A nanobody against the RelE toxin

A phenylalanine sits on a helix of the target, just ahead of a run of aspartates, so that an oily ring and a patch of negative charge lie side by side. The target is the addiction module toxin RelE from Bacillales, and the binder is a nanobody. All structures and binding outcomes here are a model's predictions, and none was measured at the bench.

Target: MSKQKYESEFHPKFFDTLDDATDHMTEEEFSMFYELFEHERKILEKNPYNNSRECKYGILREKGFRTMTFHSKLPKNGTGDMRIIFEVNEETKIVFYFAVGKRINERPRPADDIYSKAENMLKESQWNNN

Starting nanobody: QVQLVESGGGLVQAGDSLRLACAASGITFSLYSMGWFRQAPGKEREYIARITPFFDITYYADSVKGRYTISRDNAKNTAYLQMNSLKPEDTANYYCAADKRLAPLTSPSDYDYWGQGTQVTVSS

Predicted complex (target, then binder):
Amino acid sequence: MSKQKYESEFHPKFFDTLDDATDHMTEEEFSMFYELFEHERKILEKNPYNNSRECKYGILREKGFRTMTFHSKLPKNGTGDMRIIFEVNEETKIVFYFAVGKRINERPRPADDIYSKAENMLKESQWNNN
Amino acid sequence: QVQLVESGGGLVQAGDSLRLACAASGITFSLYSMGWFRQAPGKEREYIARITPFFDITYYADSVKGRYTISRDNAKNTAYLQMNSLKPEDTANYYCAADKRLAPLTSPSDYDYWGQGTQVTVSS
Repeated sequence: MSKQKYESEFHPKFFDTLDDATDHMTEEEFSMFYELFEHERKILEKNPYNNSRECKYGILREKGFRTMTFHSKLPKNGTGDMRIIFEVNEETKIVFYFAVGKRINERPRPADDIYSKAENMLKESQWNNN
Repeated sequence: QVQLVESGGGLVQAGDSLRLACAASGITFSLYSMGWFRQAPGKEREYIARITPFFDITYYADSVKGRYTISRDNAKNTAYLQMNSLKPEDTANYYCAADKRLAPLTSPSDYDYWGQGTQVTVSS
């Protein structure tokens, strides 16, 4: 049996992004979402690289963030609508969850898109840490 | 329809421990975050502690950190507040509250449902 190799830690604002992504859901929809999210989180704890990719652009790329795609509901249709944005600390074996939310693939990229939200959070964290 | 009922309050001496319980009905308890607040006469409600329904995450106000422990039992639809090393300053009416969000909420206005409270009195 495989053993869990990484621990999970969460940015303080991560839960705000989770709440924002799920605030429209009924209790049944949220229960389904939570099971799908937990499934993906357990996958990341086993191997945070296998089903994820490096962020491609901007400050998220420059700071070394990764992203994983998943579905918010069953049945799964097409490409997953959700993203988990995280980083990995190999010295401590921690997957650090930064943000989660819906990918909105529109031009120009809307403020509600998960990558827009994550970029803004990163700017805020650097400011608040000064 | 929704009811939160606190129990376990009483009169104790400084240094004692108490365990409060908050029994919930009318909600899907396993999906709710639970919080504890307290209110002394003439004061505003004070945030004490919060526990999320998932991830086993707990939060504490600085005034009680290290002395109080929040927990939950989803099978019993009940949240608990273990209070150790009680001080006269902990004397208050203690309320439980519930909401659906996972963020670390500390304002009374953030919570959807409230109990009627249980009195804790700590004498010198």

Both chains are numbered sequentially, with no antibody numbering scheme. That phenylalanine, Phe15, was approached by the binder's CDR2 and CDR3. CDR3 also reached the target's Asp16, Asp19 and Asp20, while CDR1 met its Glu27. Each mutant was built on, and compared with, the best design so far, called the reference. Mutations always refer to the binder.

The run began with Ala103→Arg in CDR3. The alanine lay against the target's Phe15 and Asp16, its backbone hydrogen-bonded to Asp19. Predicted affinity was about unchanged, and the reference stayed. The arginine formed salt bridges with Asp16, Asp19 and Asp20, but the binder's Arg101 lost its own, so one arginine may simply have taken over from the other.

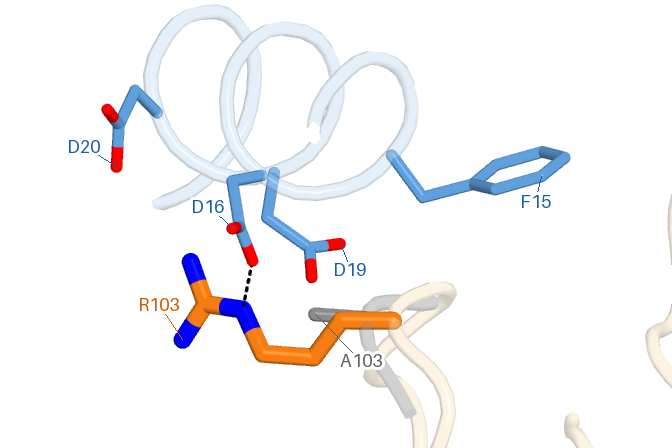
Ala103→Arg beside Phe15, Asp16, Asp19 and Asp20, with the old side chain gray, the new one orange and target residues blue. Throughout, dashed lines are the polar contacts of just the one model drawn; a bond that most other predictions lack is treated as absent in the text.

Arg101→Asn replaced the CDR3 arginine that bridged to the target's Asp19 and Asp20. This was a far poorer predicted binder, which the model could not place reliably. Asparagine is short and neutral, and probably offered the acidic patch too little.

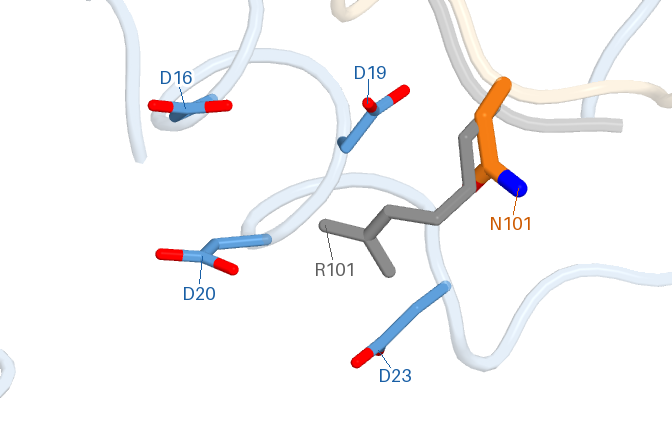
Arg101→Asn near the target's Asp16, Asp19, Asp20 and Asp23.

Phe54→Tyr added a hydroxyl to a CDR2 ring resting against the target's Phe30 and Tyr34. The mutation was predicted to be harmless, though not enough to change the reference. Tyrosine kept the same partners, with no evident gain from its hydroxyl.

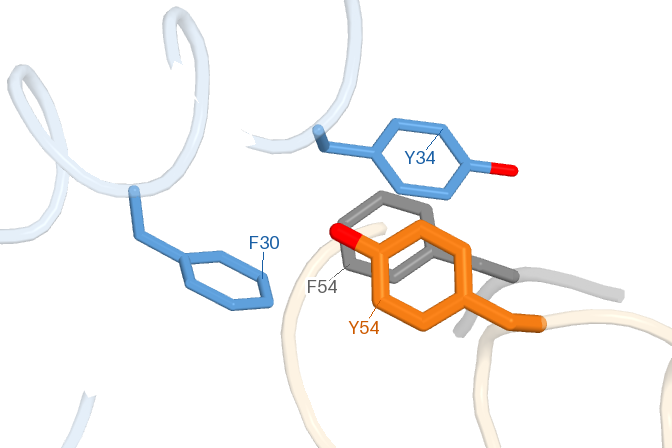
Phe54→Tyr with the target's Phe30 and Tyr34.

Ala103→Gly removed the methyl group next to the target's Phe15 and Asp16. Predicted affinity fell sharply, and no dependable pose emerged. Since arginine was tolerated, the position may need some side chain, either for contact or to restrain the loop's backbone.

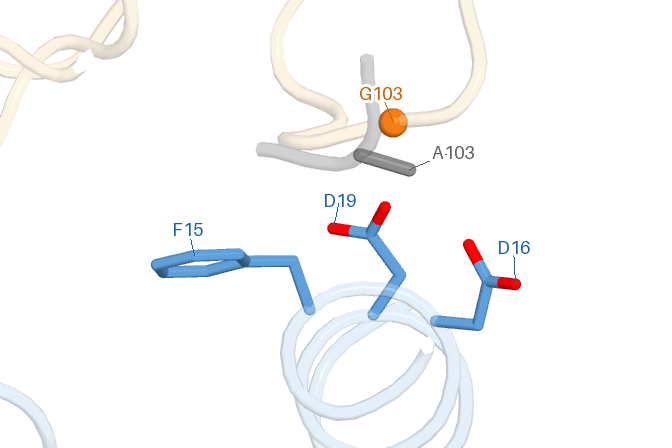
Ala103→Gly beside the target's Phe15, Asp16 and Asp19.

Arg101→Thr put a small, branched residue in place of the partner of the target's Asp19 and Asp20. The mutant was predicted to bind much more weakly, and its position was uncertain. Like asparagine, threonine lacks both reach and charge.

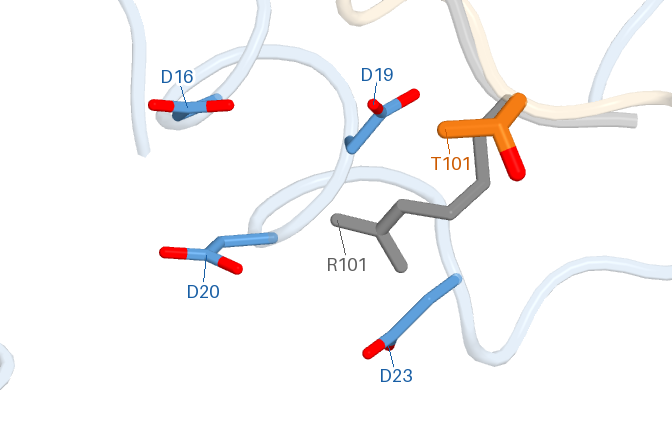
Arg101→Thr facing the target's Asp16, Asp19, Asp20 and Asp23.

Thr28→Leu + Leu31→Ile + Arg101→Lys changed the CDR1 residues touching the target's Glu27, along with the arginine at the aspartates. Predicted binding held level, and the reference was retained. Leu28 hydrogen-bonded to Glu27 through its backbone, Ile31 additionally reached Phe30 and Ser31, and Lys101 touched Asp19 without a salt bridge. A long, positive side chain may suffice at 101, although gains and losses could have cancelled.

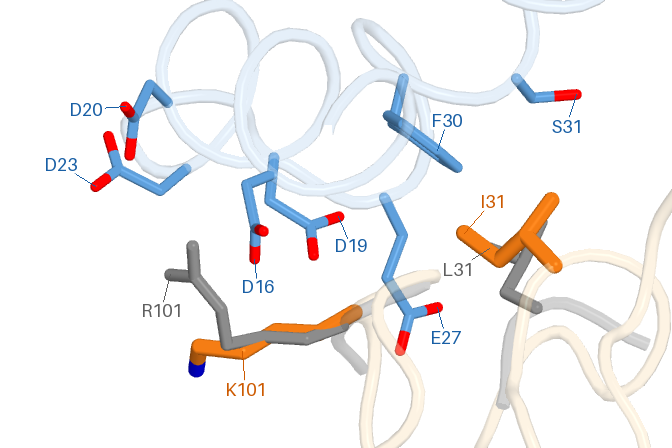
Leu31→Ile and Arg101→Lys with the target's Asp19, Asp20, Glu27, Phe30 and Ser31.

Thr28→Tyr exchanged the threonine hydrogen-bonded to the target's Glu27 for a large ring. It was predicted to be harmful, and left the pose unresolved. Leucine had been accepted in combination, so the ring's bulk is a likelier cause than loss of the threonine hydroxyl.

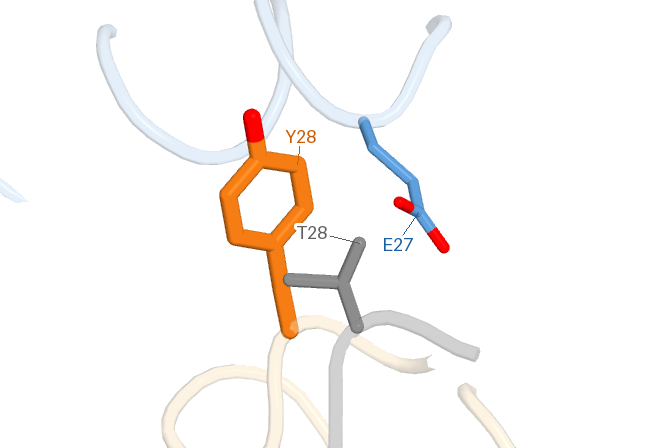
Thr28→Tyr next to the target's Glu27.

Tyr59→Ile altered a CDR2 residue that only grazed the target's Phe15. Predicted affinity fell, and the model settled on no clear arrangement. So marginal a contact hardly explains this; perhaps the tyrosine supported the binder's own loops.

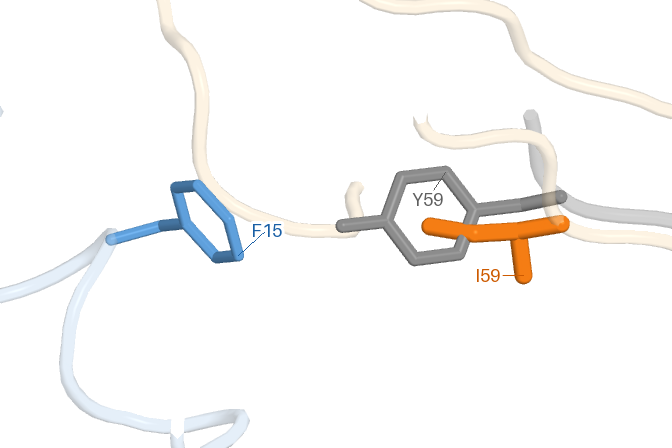
Tyr59→Ile near the target's Phe15.

Tyr59→Phe took just the hydroxyl from that ring at the edge of the target's Phe15. The mutant was a poorer predicted binder. Phenylalanine still brushed Phe15, while the binder's Phe55 gained contact with Glu38 and Arg101 lost its bridge to Asp20. With both replacements faring badly, the whole tyrosine seemed to matter, possibly indirectly.

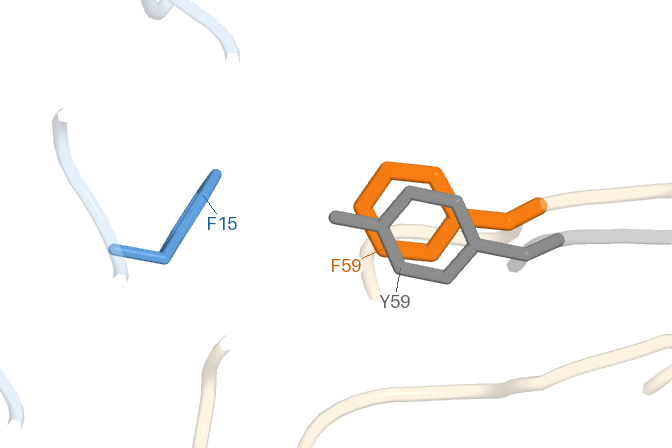
Tyr59→Phe near the target's Phe15.

Arg101→His offered the target's Asp19 and Asp20 an imidazole in place of their arginine. Binding was predicted to weaken, though less drastically than with asparagine or threonine, and the pose was unreliable. Histidine is shorter and mostly uncharged at neutral pH, which fits a preference for length and positive charge.

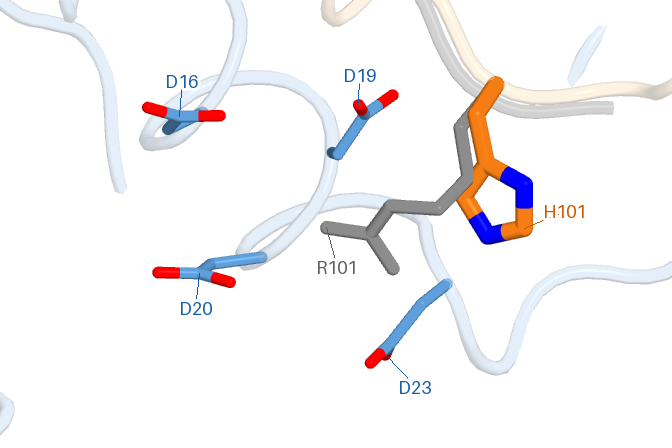
Arg101→His by the target's Asp16, Asp19, Asp20 and Asp23.

Thr28→Gly + Phe54→Val + Pro104→Glu changed the threonine at the target's Glu27, the ring against its Phe30 and Tyr34, and a CDR3 proline with no consistent contact. Predicted affinity dropped, with no trustworthy complex to inspect. Lost aromatic surface, looser loops or a new negative charge near the aspartates could each be responsible.

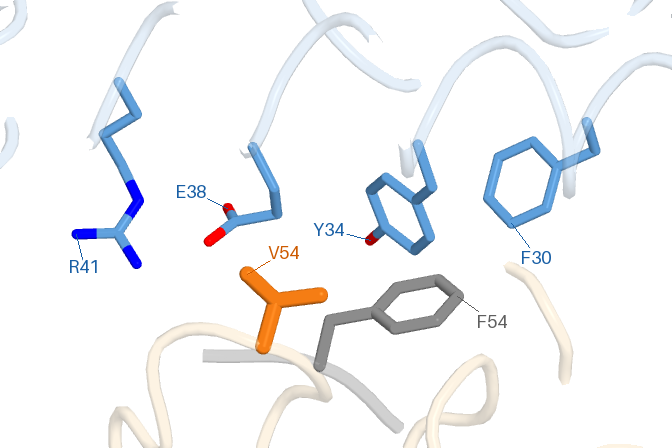
Phe54→Val among the target's Phe30, Tyr34, Glu38 and Arg41.

Thr52→Gln lengthened a CDR2 residue that made no lasting contact with the target. The mutant was predicted to bind more tightly and became the reference. Glutamine reached the target's Phe15, presumably spanning a gap too wide for threonine.

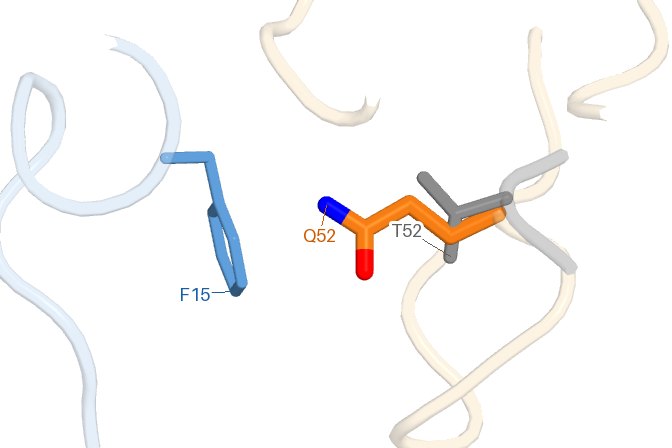
Thr52→Gln with the target's Phe15.

Ala103→Arg was then tried alongside Gln52, where the alanine touched the target's Asp16 and made its backbone bond to Asp19. Predicted affinity neither rose nor fell appreciably, and the alanine stayed. Arginine bridged to Asp16, Asp19 and Asp20 and hydrogen-bonded to the Asp16 backbone. Exposed salt bridges often do little more than repay the cost of displacing water, which may have applied here.

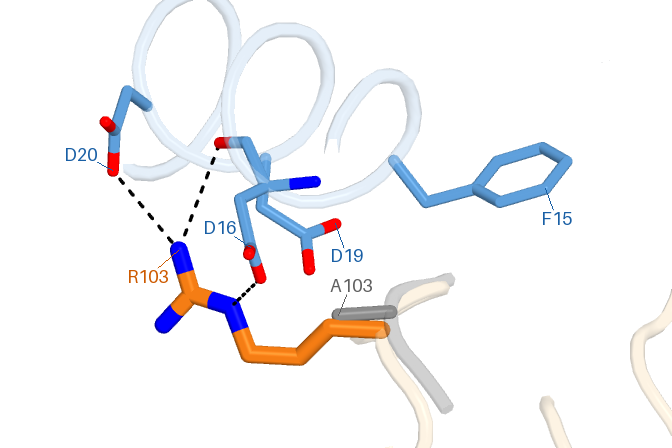
Ala103→Arg with the target's Phe15, Asp16, Asp19 and Asp20.

Lys100→Leu replaced a CDR3 lysine that formed a salt bridge with the target's Glu27. Predicted affinity rose, and Leu100 joined Gln52 in the reference. Leucine lay against both Glu27 and Phe30. The binder's Thr28 gained a backbone bond to Glu27 and Leu31 reached Ser31, although Phe55 lost Phe37. Covering the Phe30 ring was apparently worth more than the ion pair.

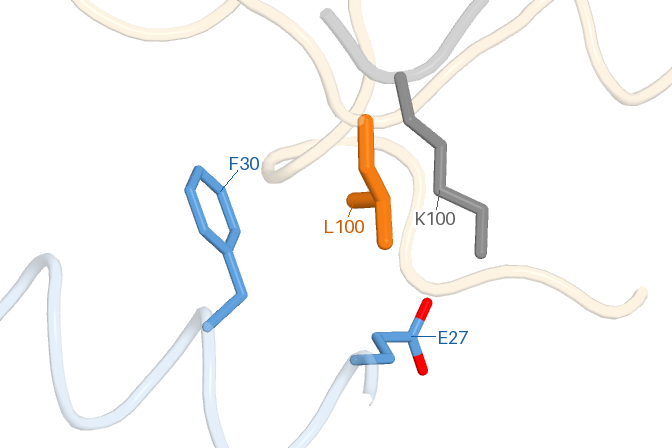
Lys100→Leu beside the target's Glu27 and Phe30.

Phe54→Tyr returned in this background, with the phenylalanine still against the target's Phe30 and Tyr34. This time it was predicted to be harmful. Tyrosine kept Tyr34 but lost Phe30, and the binder's Phe55 lost Phe15. With Leu100 now also at Phe30, there may have been less room for a hydroxyl.

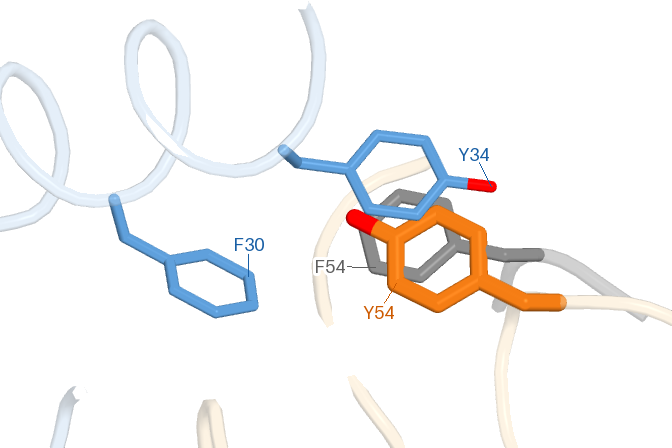
Phe54→Tyr by the target's Phe30 and Tyr34.

Leu31→Ile moved the branch point of a CDR1 side chain touching the target's Glu27 and Ser31. The result was a poorer predicted binder. Isoleucine kept Glu27 and traded Ser31 for Phe30, a swap that does not obviously explain the decline.

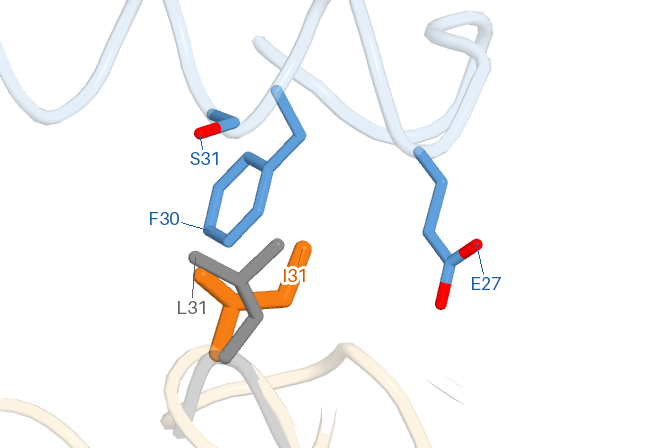
Leu31→Ile with the target's Glu27, Phe30 and Ser31.

Leu31→Ile + Ile57→His + Ala103→Arg changed every CDR. Leu31 had touched the target's Glu27 and Ser31, Ile57 its Phe15, and Ala103 its Phe15, Asp16 and Asp19. Together they gave a better predicted binder, and all were carried forward. Ile31 now met Phe30, Ser31 and Tyr34, His57 met Phe10 as well as Phe15, and Arg103 bridged to the aspartates. The binder's Pro53 gained Tyr34 and Phe54 gained Leu18 and Phe33, while Gln52 lost Phe15, Arg101 lost contact with Asp19, and Thr28 lost its backbone bond to Glu27. The binder may have settled further into the aromatic surface. Neither Ile31 nor Arg103 had helped alone, but His57 was never tested singly, so the credit belongs to the combination.

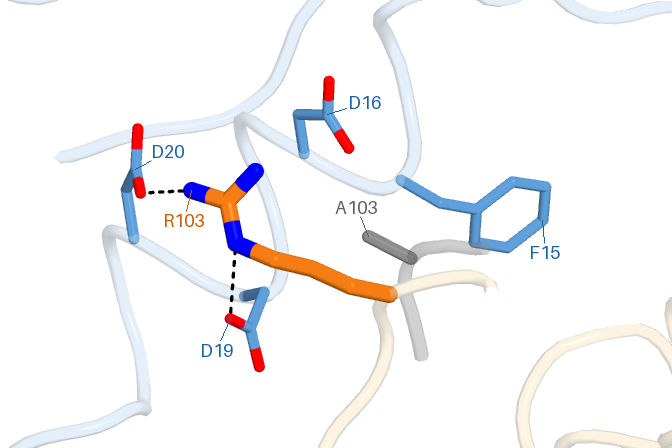
Ala103→Arg against the target's Phe15, Asp16, Asp19 and Asp20.

Ser30→Gly trimmed a CDR1 serine that just skimmed the target's Tyr34. Predicted binding was essentially the same, and the serine was kept. Glycine skimmed Tyr34 too, suggesting that the side chain contributed little.

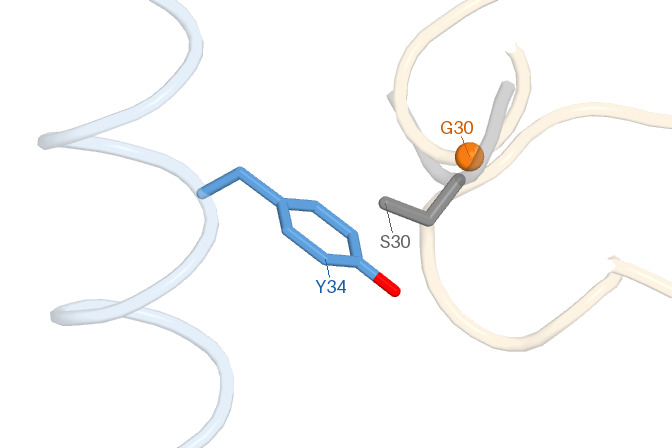
Ser30→Gly near the target's Tyr34.

The best design overall carried Leu31→Ile + Thr52→Gln + Ile57→His + Lys100→Leu + Ala103→Arg. It was a far better predicted binder than the start, with a confidently modelled interface.

Final nanobody: QVQLVESGGGLVQAGDSLRLACAASGITFSIYSMGWFRQAPGKEREYIARIQPFFDHTYYADSVKGRYTISRDNAKNTAYLQMNSLKPEDTANYYCAADLRLRPLTSPSDYDYWGQGTQVTVSS

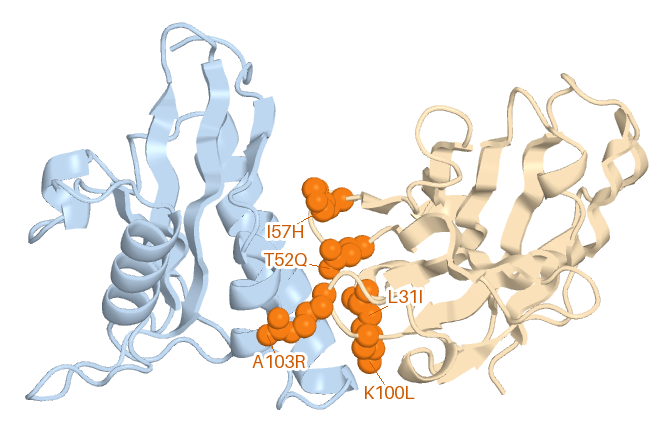
The final complex, with the target pale blue, the binder pale orange and side chains that differ from the start as orange spheres.

The predictions favor broad hydrophobic cover of this target's aromatic surface. In the final model, the binder's Phe54 contacted Leu18, Phe30, Phe33, Tyr34 and Phe37, and its Phe55 contacted Phe10, Phe14, Phe15, Phe37, Arg41 and Tyr97. Around them, the binder's Ile31, Pro53, Leu100 and Leu102 supplied aliphatic surface, His57 lay against the target's Phe10 and Phe15, and Tyr32 hydrogen-bonded to its Glu27. Glutamine was preferred to threonine at binder position 52, though its direct contact did not persist.

At the target's Asp16, Asp19 and Asp20, the predictions favor a positive CDR3, with Arg103 making the salt bridges and the Leu102 backbone bonded to Asp19. Position 101 is best left long and basic, although its alternatives were tested only before Arg103 was adopted. The binder changes to avoid are shorter, neutral residues at 101, glycine at 103, tyrosine at 28 or 54, and isoleucine or phenylalanine at 59. Charge pairing is not always preferred: beside the target's Glu27 and Phe30, leucine at 100 was predicted to serve better than lysine.